# A helical minibinder against an IrrE N-terminal-like domain

A histidine met by both helices of the binder was the landmark of this site on the IrrE N-terminal-like domain-containing protein from Nonomuraea maritima. The binder was a 63-residue miniprotein. All structures and effects on binding described here were computed, and however believable, none was measured.

Target sequence: MRVPPSVAAALNAVPPPHPFDLDLYLSLVQDARGRRILIHDLPRAAVAAVCGAWIPWEGVDHVFIDPAADGLHRDHIIAHEIGHMFLDTTAGRNSGIDTTSLRLLLATVGAPPTVAVAARSGTDAHERDVELFALLTVTGQAPPRQSSRIDRVFSALDYP

Starting binder: MFFDFDDDDEDDKRILKSFYYRMKKLFKEVSKKYRQGKLSKSQYIKYKIYYKDFKKAYEKVFG

Modelled complex:
């Protein structure tokens, strides 16, 4: 019926700028979380499996992005990983990535291979919430909480 | 004479119209990358579904 409360809370905690500006948004997220965000290129071997990944390590949020991504597509991939930072309570969710690719990412940031086990978990319902967060972020509008018409639009998209 | 105009309705239309056209822009960018071989078919289909679903939902409310 409406935007999930967790998604609404995340959008309200760090409202995206209007118009959307990725560099400004990243600055706001870093300030709110007290952690630096570092953007890396996904290794070529990993691009076949995922478009992005997030590895929190030693107080830094390491975000890996498909190097072919640009424009609004890149903004959306980065916003998806930021959605995990707000909606996950544990280490980042890298579902869909194979063990070999995950080990390459961990090596890039100097993390031990044992971290990979914690980073593989996630649920399909949680991933849909992260996708909705990312879409709302980069399209530049937090939905008004009081509008039933906007809620009906987003309710039609929440669940199969 | 006073009509029952709902200012929230006009704001909702403006917000959803902006959202819809930004989804359209996102899908145009993604479609170009797909034609260039820079995006997988599964990722292209994902963004196509997002665009089509928002278009249908918008048209149901304002169509």
């Amino acid at each position: 019926m409406r935007v999930p409360p967790s998604v609404a809370a995340a959008l309200n905690a760090v409202p995206p700028p209007h118009p959307f500006d990725l560099d400004l948004y990243l600055s706001l997220v870093q300030d709110a979380r007290g952690r630096r965000i570092l953007i890396h290129d996904l290794p070529r071997a990993a691009v076949a499996a995922v478009c992005g990944a997030w590895i929190p390590w030693e107080g830094v949020d390491h975000v890996f992005i498909d190097p072919a991504a640009d424009g609004l597509h890149r903004d959306h991939i980065i916003a998806h990983e930021i959605g995990h930072m707000f909606l996950d309570t544990t280490a980042g969710r890298n579902s869909g990535i194979d063990t070999t690719s995950l080990r390459l990412l961990l090596a890039t940031v100097g993390a031990p291979p044992t971290v990979a086990v914690a980073a593989r978990s996630g649920t399909d319902a949680h991933e849909r919430d992260v996708e909705l967060f990312a879409l709302l972020t980069v399209t530049g509008q937090a939905p008004p909480r009081q509008s039933s018409r906007i809620d009906r639009v987003f309710s039609a998209l929440d669940y199969p | 004479m006073f009509f029952d105009f709902d200012d929230d309705d006009e704001d909702d239309k403006r917000i959803l119209k902006s959202f819809y056209y930004r989804m359209k822009k996102l899908f145009k960018e993604v479609s170009k990358k797909y034609r260039q071989g820079k995006l997988s078919k599964s990722q292209y289909i994902k963004y196509k579904i997002y665009y089509k679903d928002f278009k249908k939902a918008y048209e149901k409310v304002f169509g």

In the starting model, the target's His73 and Leu72 lay at one end of the interface and its Arg149 at the other, with Leu135, Leu136, Ile150, Val153 and Phe154 forming a nonpolar stretch between them. Each candidate carried one swap in the binder and was compared with the parent, the best design up to that point.

## Alanine 57 to methionine

Predicted affinity fell when alanine 57 was changed to methionine. In the parent, this small side chain on the second helix rested against the target's Val153, whereas the candidate could not be placed reliably on the target. Methionine is also nonpolar but much longer, so it may have lacked room.

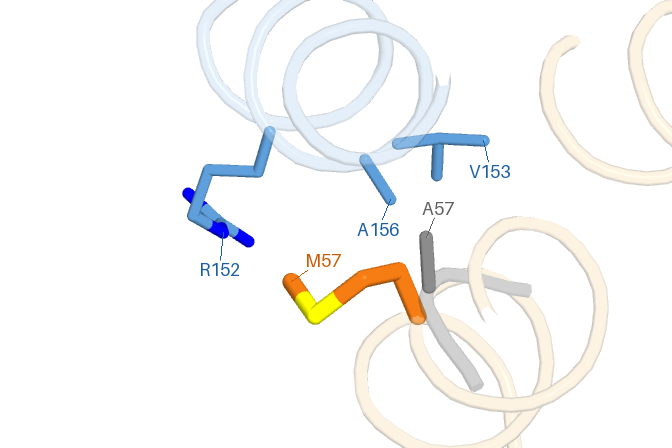
Alanine 57 (gray) to methionine (orange), with the target's Arg152, Val153 and Ala156 (blue). Only one of the repeated predictions is pictured each time, with dashes for its possible hydrogen bonds; only those that persist from model to model count as bonds in the text.

## Isoleucine 15 to threonine

Swapping isoleucine 15 for threonine left predicted affinity about level. The isoleucine, on the first helix, had lain against the target's Gln141 and Ile150. The smaller, more polar threonine kept no lasting contact, and the binder's Lys13 moved near the like-charged target Arg149. The isoleucine's packing apparently contributed little.

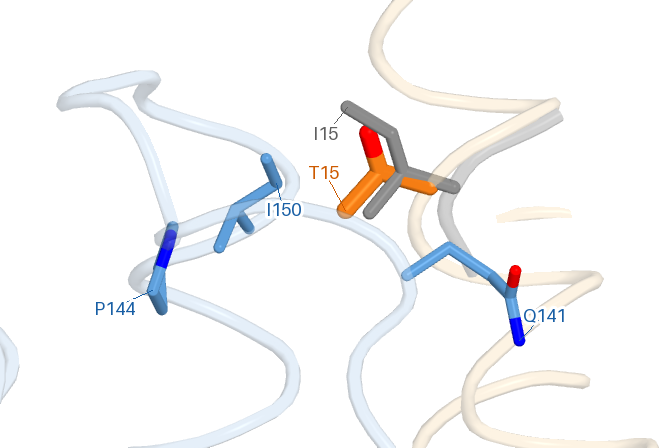
Isoleucine 15 to threonine, beside target Gln141, Pro144 and Ile150.

## Phenylalanine 19 to isoleucine

With phenylalanine 19 changed to isoleucine, predicted binding hardly moved. The ring had reached from the first helix to the target's Leu136, Thr139 and Phe154, and isoleucine kept all but Phe154. Elsewhere, the binder's Tyr50 lost its hydrogen bond to target Glu131, while its Asp8 gained a backbone hydrogen bond with target Arg145. A smaller hydrophobic residue seemed sufficient here.

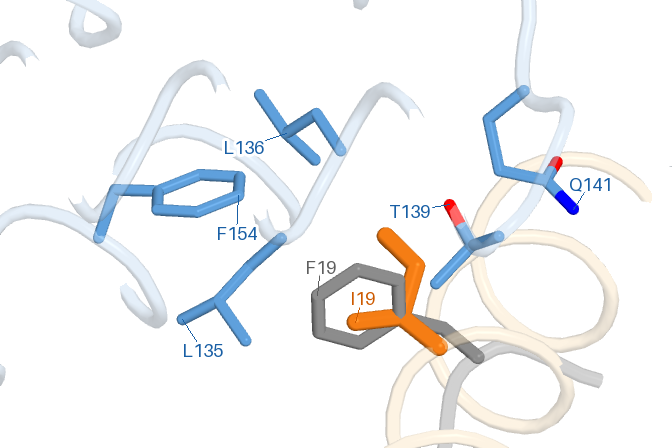
Phenylalanine 19 to isoleucine, among target Leu135, Leu136, Thr139, Gln141 and Phe154.

## Glutamine 43 to histidine

Changing glutamine 43 to histidine was predicted to impair binding. The glutamine, on the second helix, had packed against Cys51 in a target loop, and the candidate had no dependable bound arrangement. A rigid ring may have fitted this loop less well than a flexible chain ending in an amide.

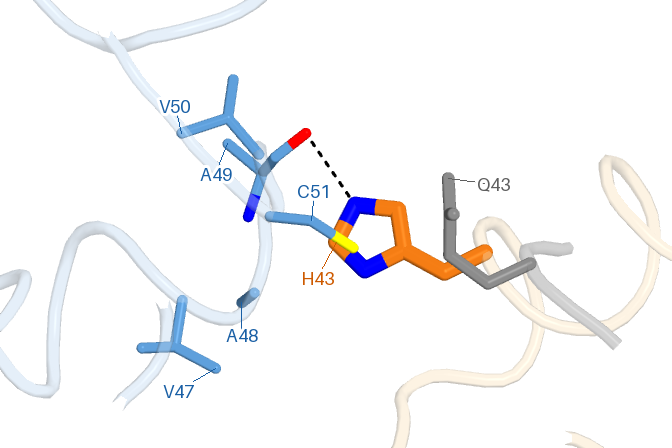
Glutamine 43 to histidine, next to the target segment from Val47 to Cys51.

## Aspartate 12 to tryptophan

Predicted affinity decreased sharply on going from aspartate 12 to tryptophan. From the first helix, the aspartate had formed a hydrogen bond with the target's Ser147 and touched Ile150, close to the positive Arg149. With tryptophan, the binder's position became uncertain. The large, uncharged ring probably both crowded the spot and removed a useful hydrogen-bond acceptor.

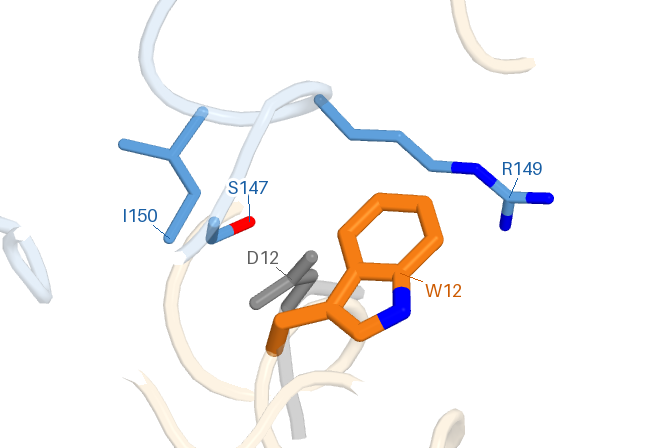
Aspartate 12 to tryptophan, laid onto the parent's pose, with target Ser147, Arg149 and Ile150.

## Lysine 25 to threonine

Replacing lysine 25 with threonine made no real difference to predicted affinity. Both side chains leaned from the first helix onto the target's Leu72, and the binder's Tyr50 added a contact with target Tyr159. Leucine offers nothing to a charge, which may be why a short, neutral residue served equally well.

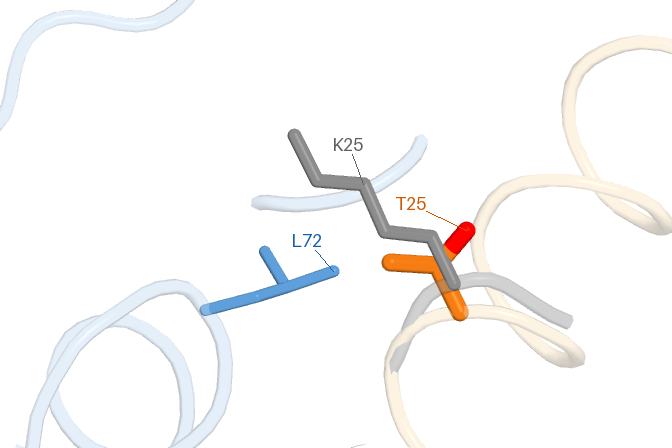
Lysine 25 to threonine, against target Leu72.

## Glutamine 43 to methionine

Predicted affinity was lower for the swap of glutamine 43 to methionine. As with histidine, the parent's contact with target Cys51 gave way to a complex that could not be modelled with confidence. Methionine is flexible and near glutamine in size, so rigidity could not account for both results. Both replacements lacked the amide, making it the likelier requirement, although the parent's packing contact did not itself show why.

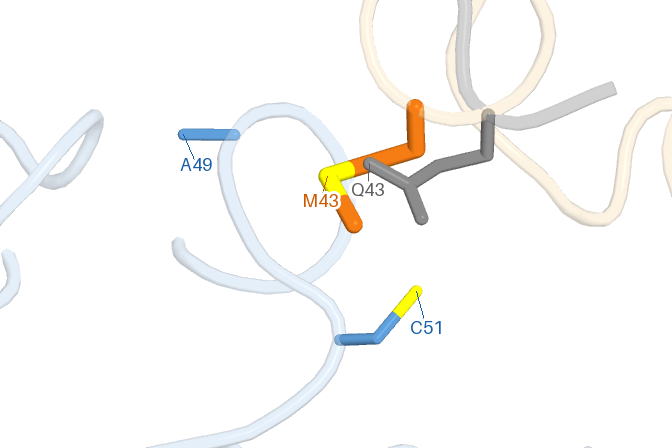
Glutamine 43 to methionine, near target Ala49 and Cys51.

## Arginine 22 to leucine

The swap of arginine 22 to leucine was predicted to boost binding greatly. Arginine, on the first helix, had touched only the target's Thr139, while leucine also reached Leu72 and Val138. These largely nonpolar neighbors probably suited a compact hydrocarbon better than a charged group, which is costly to withdraw from water.

Elsewhere, the binder's Arg14 gained a hydrogen bond to target Gln141, and its Asp12 and Leu16 settled against target Arg149. The binder's Glu29 let go of target Leu72, as did its Met23 of Thr139. This candidate became the parent.

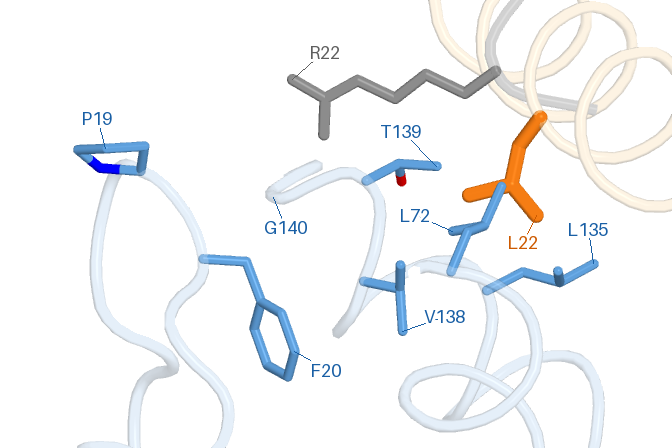
Arginine 22 to leucine, with target residues including Leu72, Leu135, Val138 and Thr139.

## Phenylalanine 62 to arginine

Predicted affinity rose when phenylalanine 62 became arginine. The phenylalanine, at the end of the second helix, had only grazed the target's Arg149, and the arginine had no consistent partner. Other binder residues adjusted: Asp12 met target Gln146, Lys13 met Arg149, and Glu29 regained its hydrogen bond to the Leu72 backbone, while Ser18 left Thr139.

Direct contacts did not explain the gain, though a polar residue may have suited an exposed position better. The swap was carried forward alongside Leu22.

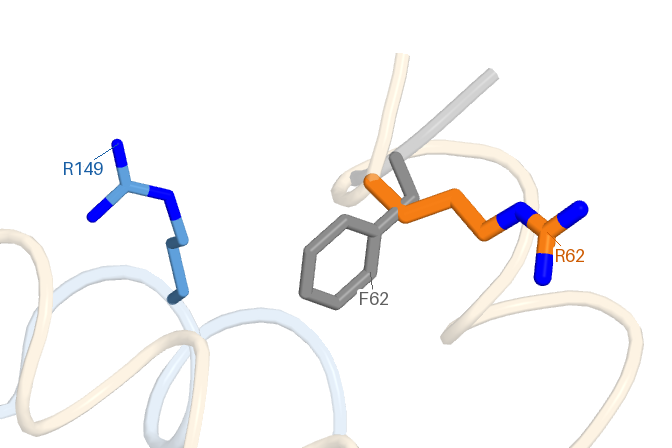
Phenylalanine 62 to arginine, near target Arg149.

## Valine 30 to histidine

Turning valine 30 into histidine was predicted to diminish binding. Valine had packed from the first helix against the target's His73, and histidine kept that contact and added a hydrogen bond. However, the binder's Glu29 and Lys33 lost their hydrogen bonds to the backbone of target Leu72 and Asp70, respectively, and its Asp12 left Ile150. The larger ring may have gained its bond by unsettling its neighbors.

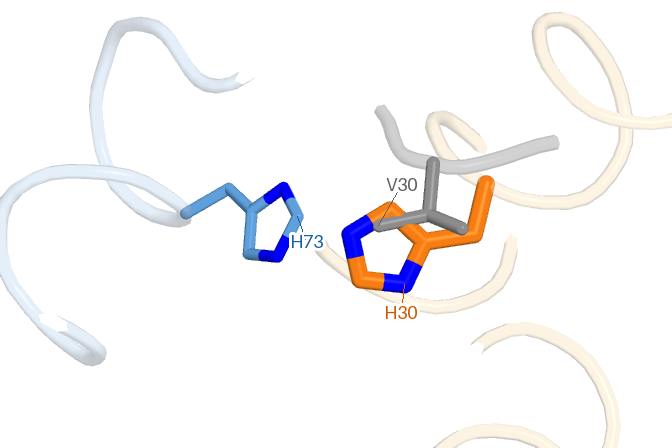
Valine 30 to histidine, facing target His73.

## Serine 42 to lysine

Predicted affinity held roughly steady with serine 42 changed to lysine. The serine, on the second helix, had formed a hydrogen bond with the backbone of target Ala48, whereas lysine only brushed Ala48, Ala49 and Tyr159. Far away, the binder's Asp7 gained a salt bridge to target Arg145, and its Asp12 traded hydrogen bonds to the backbone of Ser148 and Arg149 for one to Ser147. The serine's bond appeared dispensable, or its loss was offset.

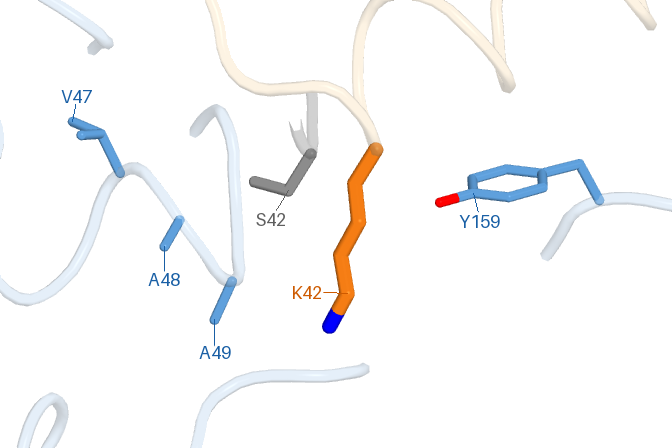
Serine 42 to lysine, beside target Val47, Ala48, Ala49 and Tyr159.

## Phenylalanine 2 to leucine

Exchanging phenylalanine 2 for leucine had no clear effect on predicted binding. Neither residue, in the binder's N-terminal loop, made regular contact with the target, so the loss of the ring presumably went unfelt.

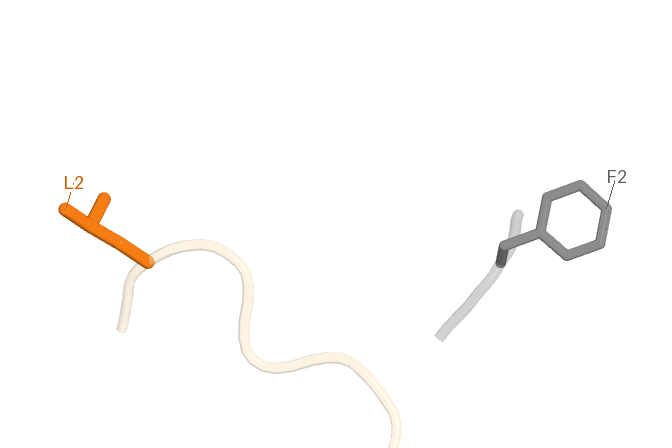
Phenylalanine 2 to leucine, with the parent laid onto the new pose and no target residue close enough to draw.

## Lysine 48 to arginine

For lysine 48 to arginine, predicted affinity was much the same. The swap preserved a positive charge on the second helix, where neither side chain engaged the target steadily.

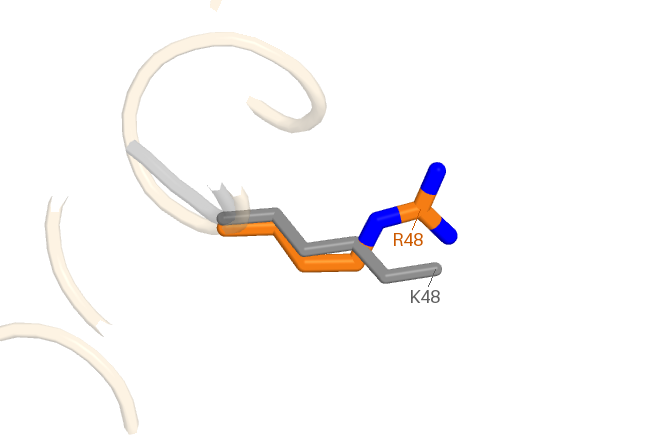
Lysine 48 to arginine, with no target residue near enough to show.

## Leucine 16 to glutamate

Predicted affinity fell steeply once leucine 16 was replaced by glutamate. Leucine had nestled from the first helix against the target's Arg149, Ile150 and Val153, and the candidate yielded no trustworthy pose. Although glutamate might have been expected to pair with the arginine, placing a charge against isoleucine and valine probably cost far more than such a pairing could return.

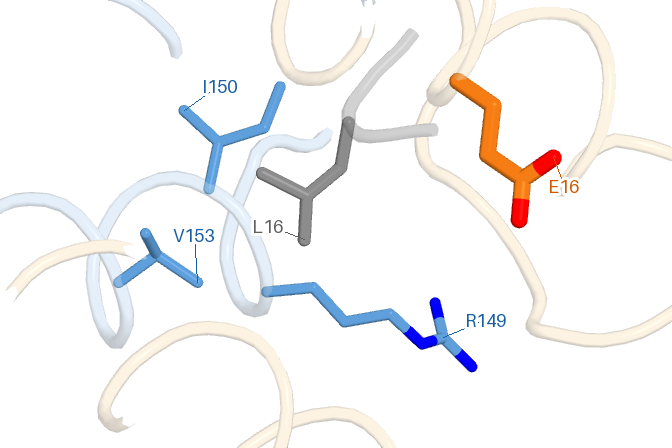
Leucine 16 to glutamate, laid onto the parent's pose, with target Arg149, Ile150 and Val153.

## Aspartate 4 to glutamate

Lengthening aspartate 4 to glutamate left predicted binding essentially unchanged. The negative charge stayed in the N-terminal loop, without a lasting target partner before or after.

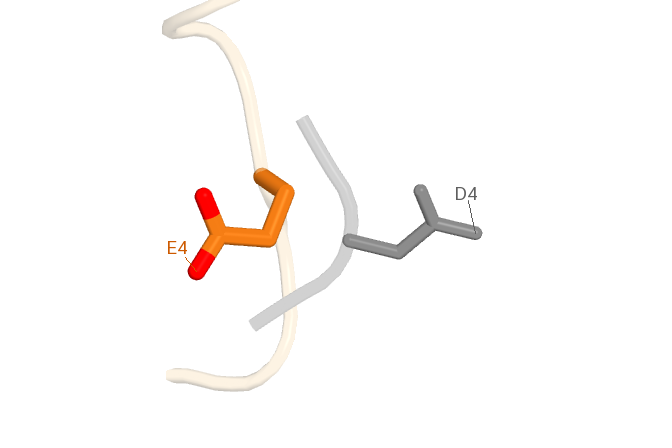
Aspartate 4 to glutamate, with the parent laid onto the new pose and no target residue within drawing range.

## Aspartate 7 to alanine

Predicted affinity was similar after the swap of aspartate 7 to alanine. Neither residue, early in the first helix, held on to the target, but the pose shifted. The binder's Phe3 came to rest on target Met1, Leu132 and Leu135, while its Asp12 lost contacts with Gln146, Ser147 and the Ser148 backbone. These changes may have balanced out.

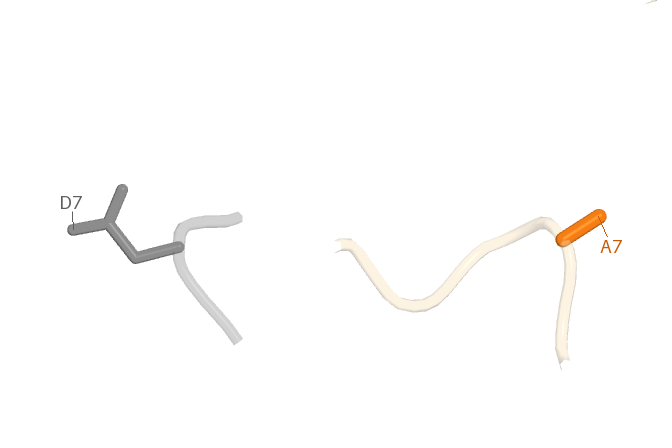
Aspartate 7 to alanine, with the parent laid onto the new pose and no target residue close enough to appear.

## Methionine 1 to proline

Changing methionine 1 to proline neither raised nor lowered predicted affinity appreciably. The binder's first residue had no stable target contact in either form. The pose shifted again, with the binder's Phe3 meeting the target's Met1, Glu131 and Leu132, and its Asp12 losing the same contacts as in the previous candidate. Such similar responses to different swaps suggested a loosely positioned N-terminal region.

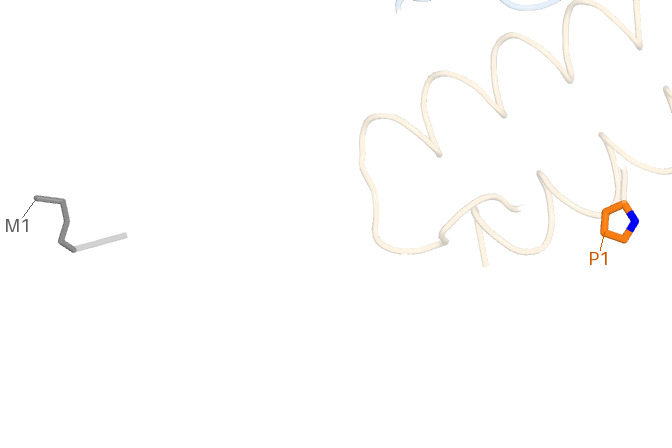
Methionine 1 to proline, with the parent laid onto the new pose and no target residue near enough to draw.

## What the predictions favored at this site

The best design combined arginine 22 to leucine with phenylalanine 62 to arginine. Its predicted affinity was far higher than that of the start, and its interface was modelled with confidence.

Final binder: MFFDFDDDDEDDKRILKSFYYLMKKLFKEVSKKYRQGKLSKSQYIKYKIYYKDFKKAYEKVRG

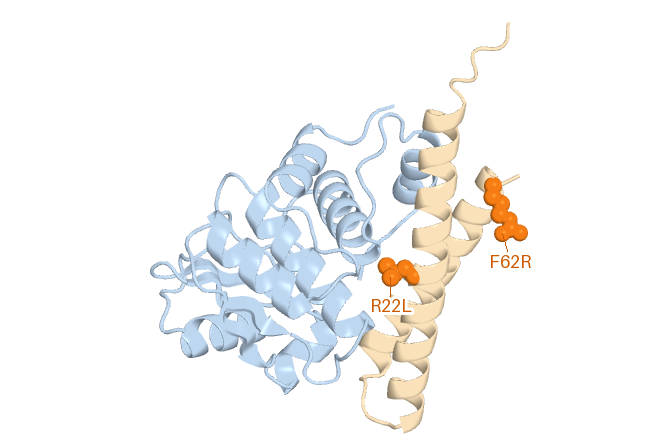
The whole final complex, with the target in pale blue, the binder in pale orange and the side chains changed from the start as orange spheres.

The predictions favored a nonpolar center, with the binder's Leu16 against target Ile150 and Val153, and its Leu22 against Leu72, Val138 and Thr139. Between them, position 19 accepted either phenylalanine or isoleucine. The binder's Leu26, Tyr47, Tyr50 and Phe54 extended the modelled interface, but were never varied.

Around that center, the models preferred a small acidic residue at binder position 12, which in the final design bonded to the backbone of target Ser148 and Arg149 and formed a salt bridge with Arg149. They also preferred glutamine at 43, hydrogen-bonded in that design to the target Val47 backbone. Compact side chains did better at 30 and 57, facing target His73 and Val153, and arginine did better than phenylalanine at 62. Positions 15, 25, 42 and 48 and the N-terminal region tolerated the swaps tried.

The predictions argued against charge at 16 or 22, added bulk at 12, 30 or 57, and loss of the amide at 43. A new hydrogen bond was no guarantee of higher predicted affinity when neighboring bonds were lost along with the change.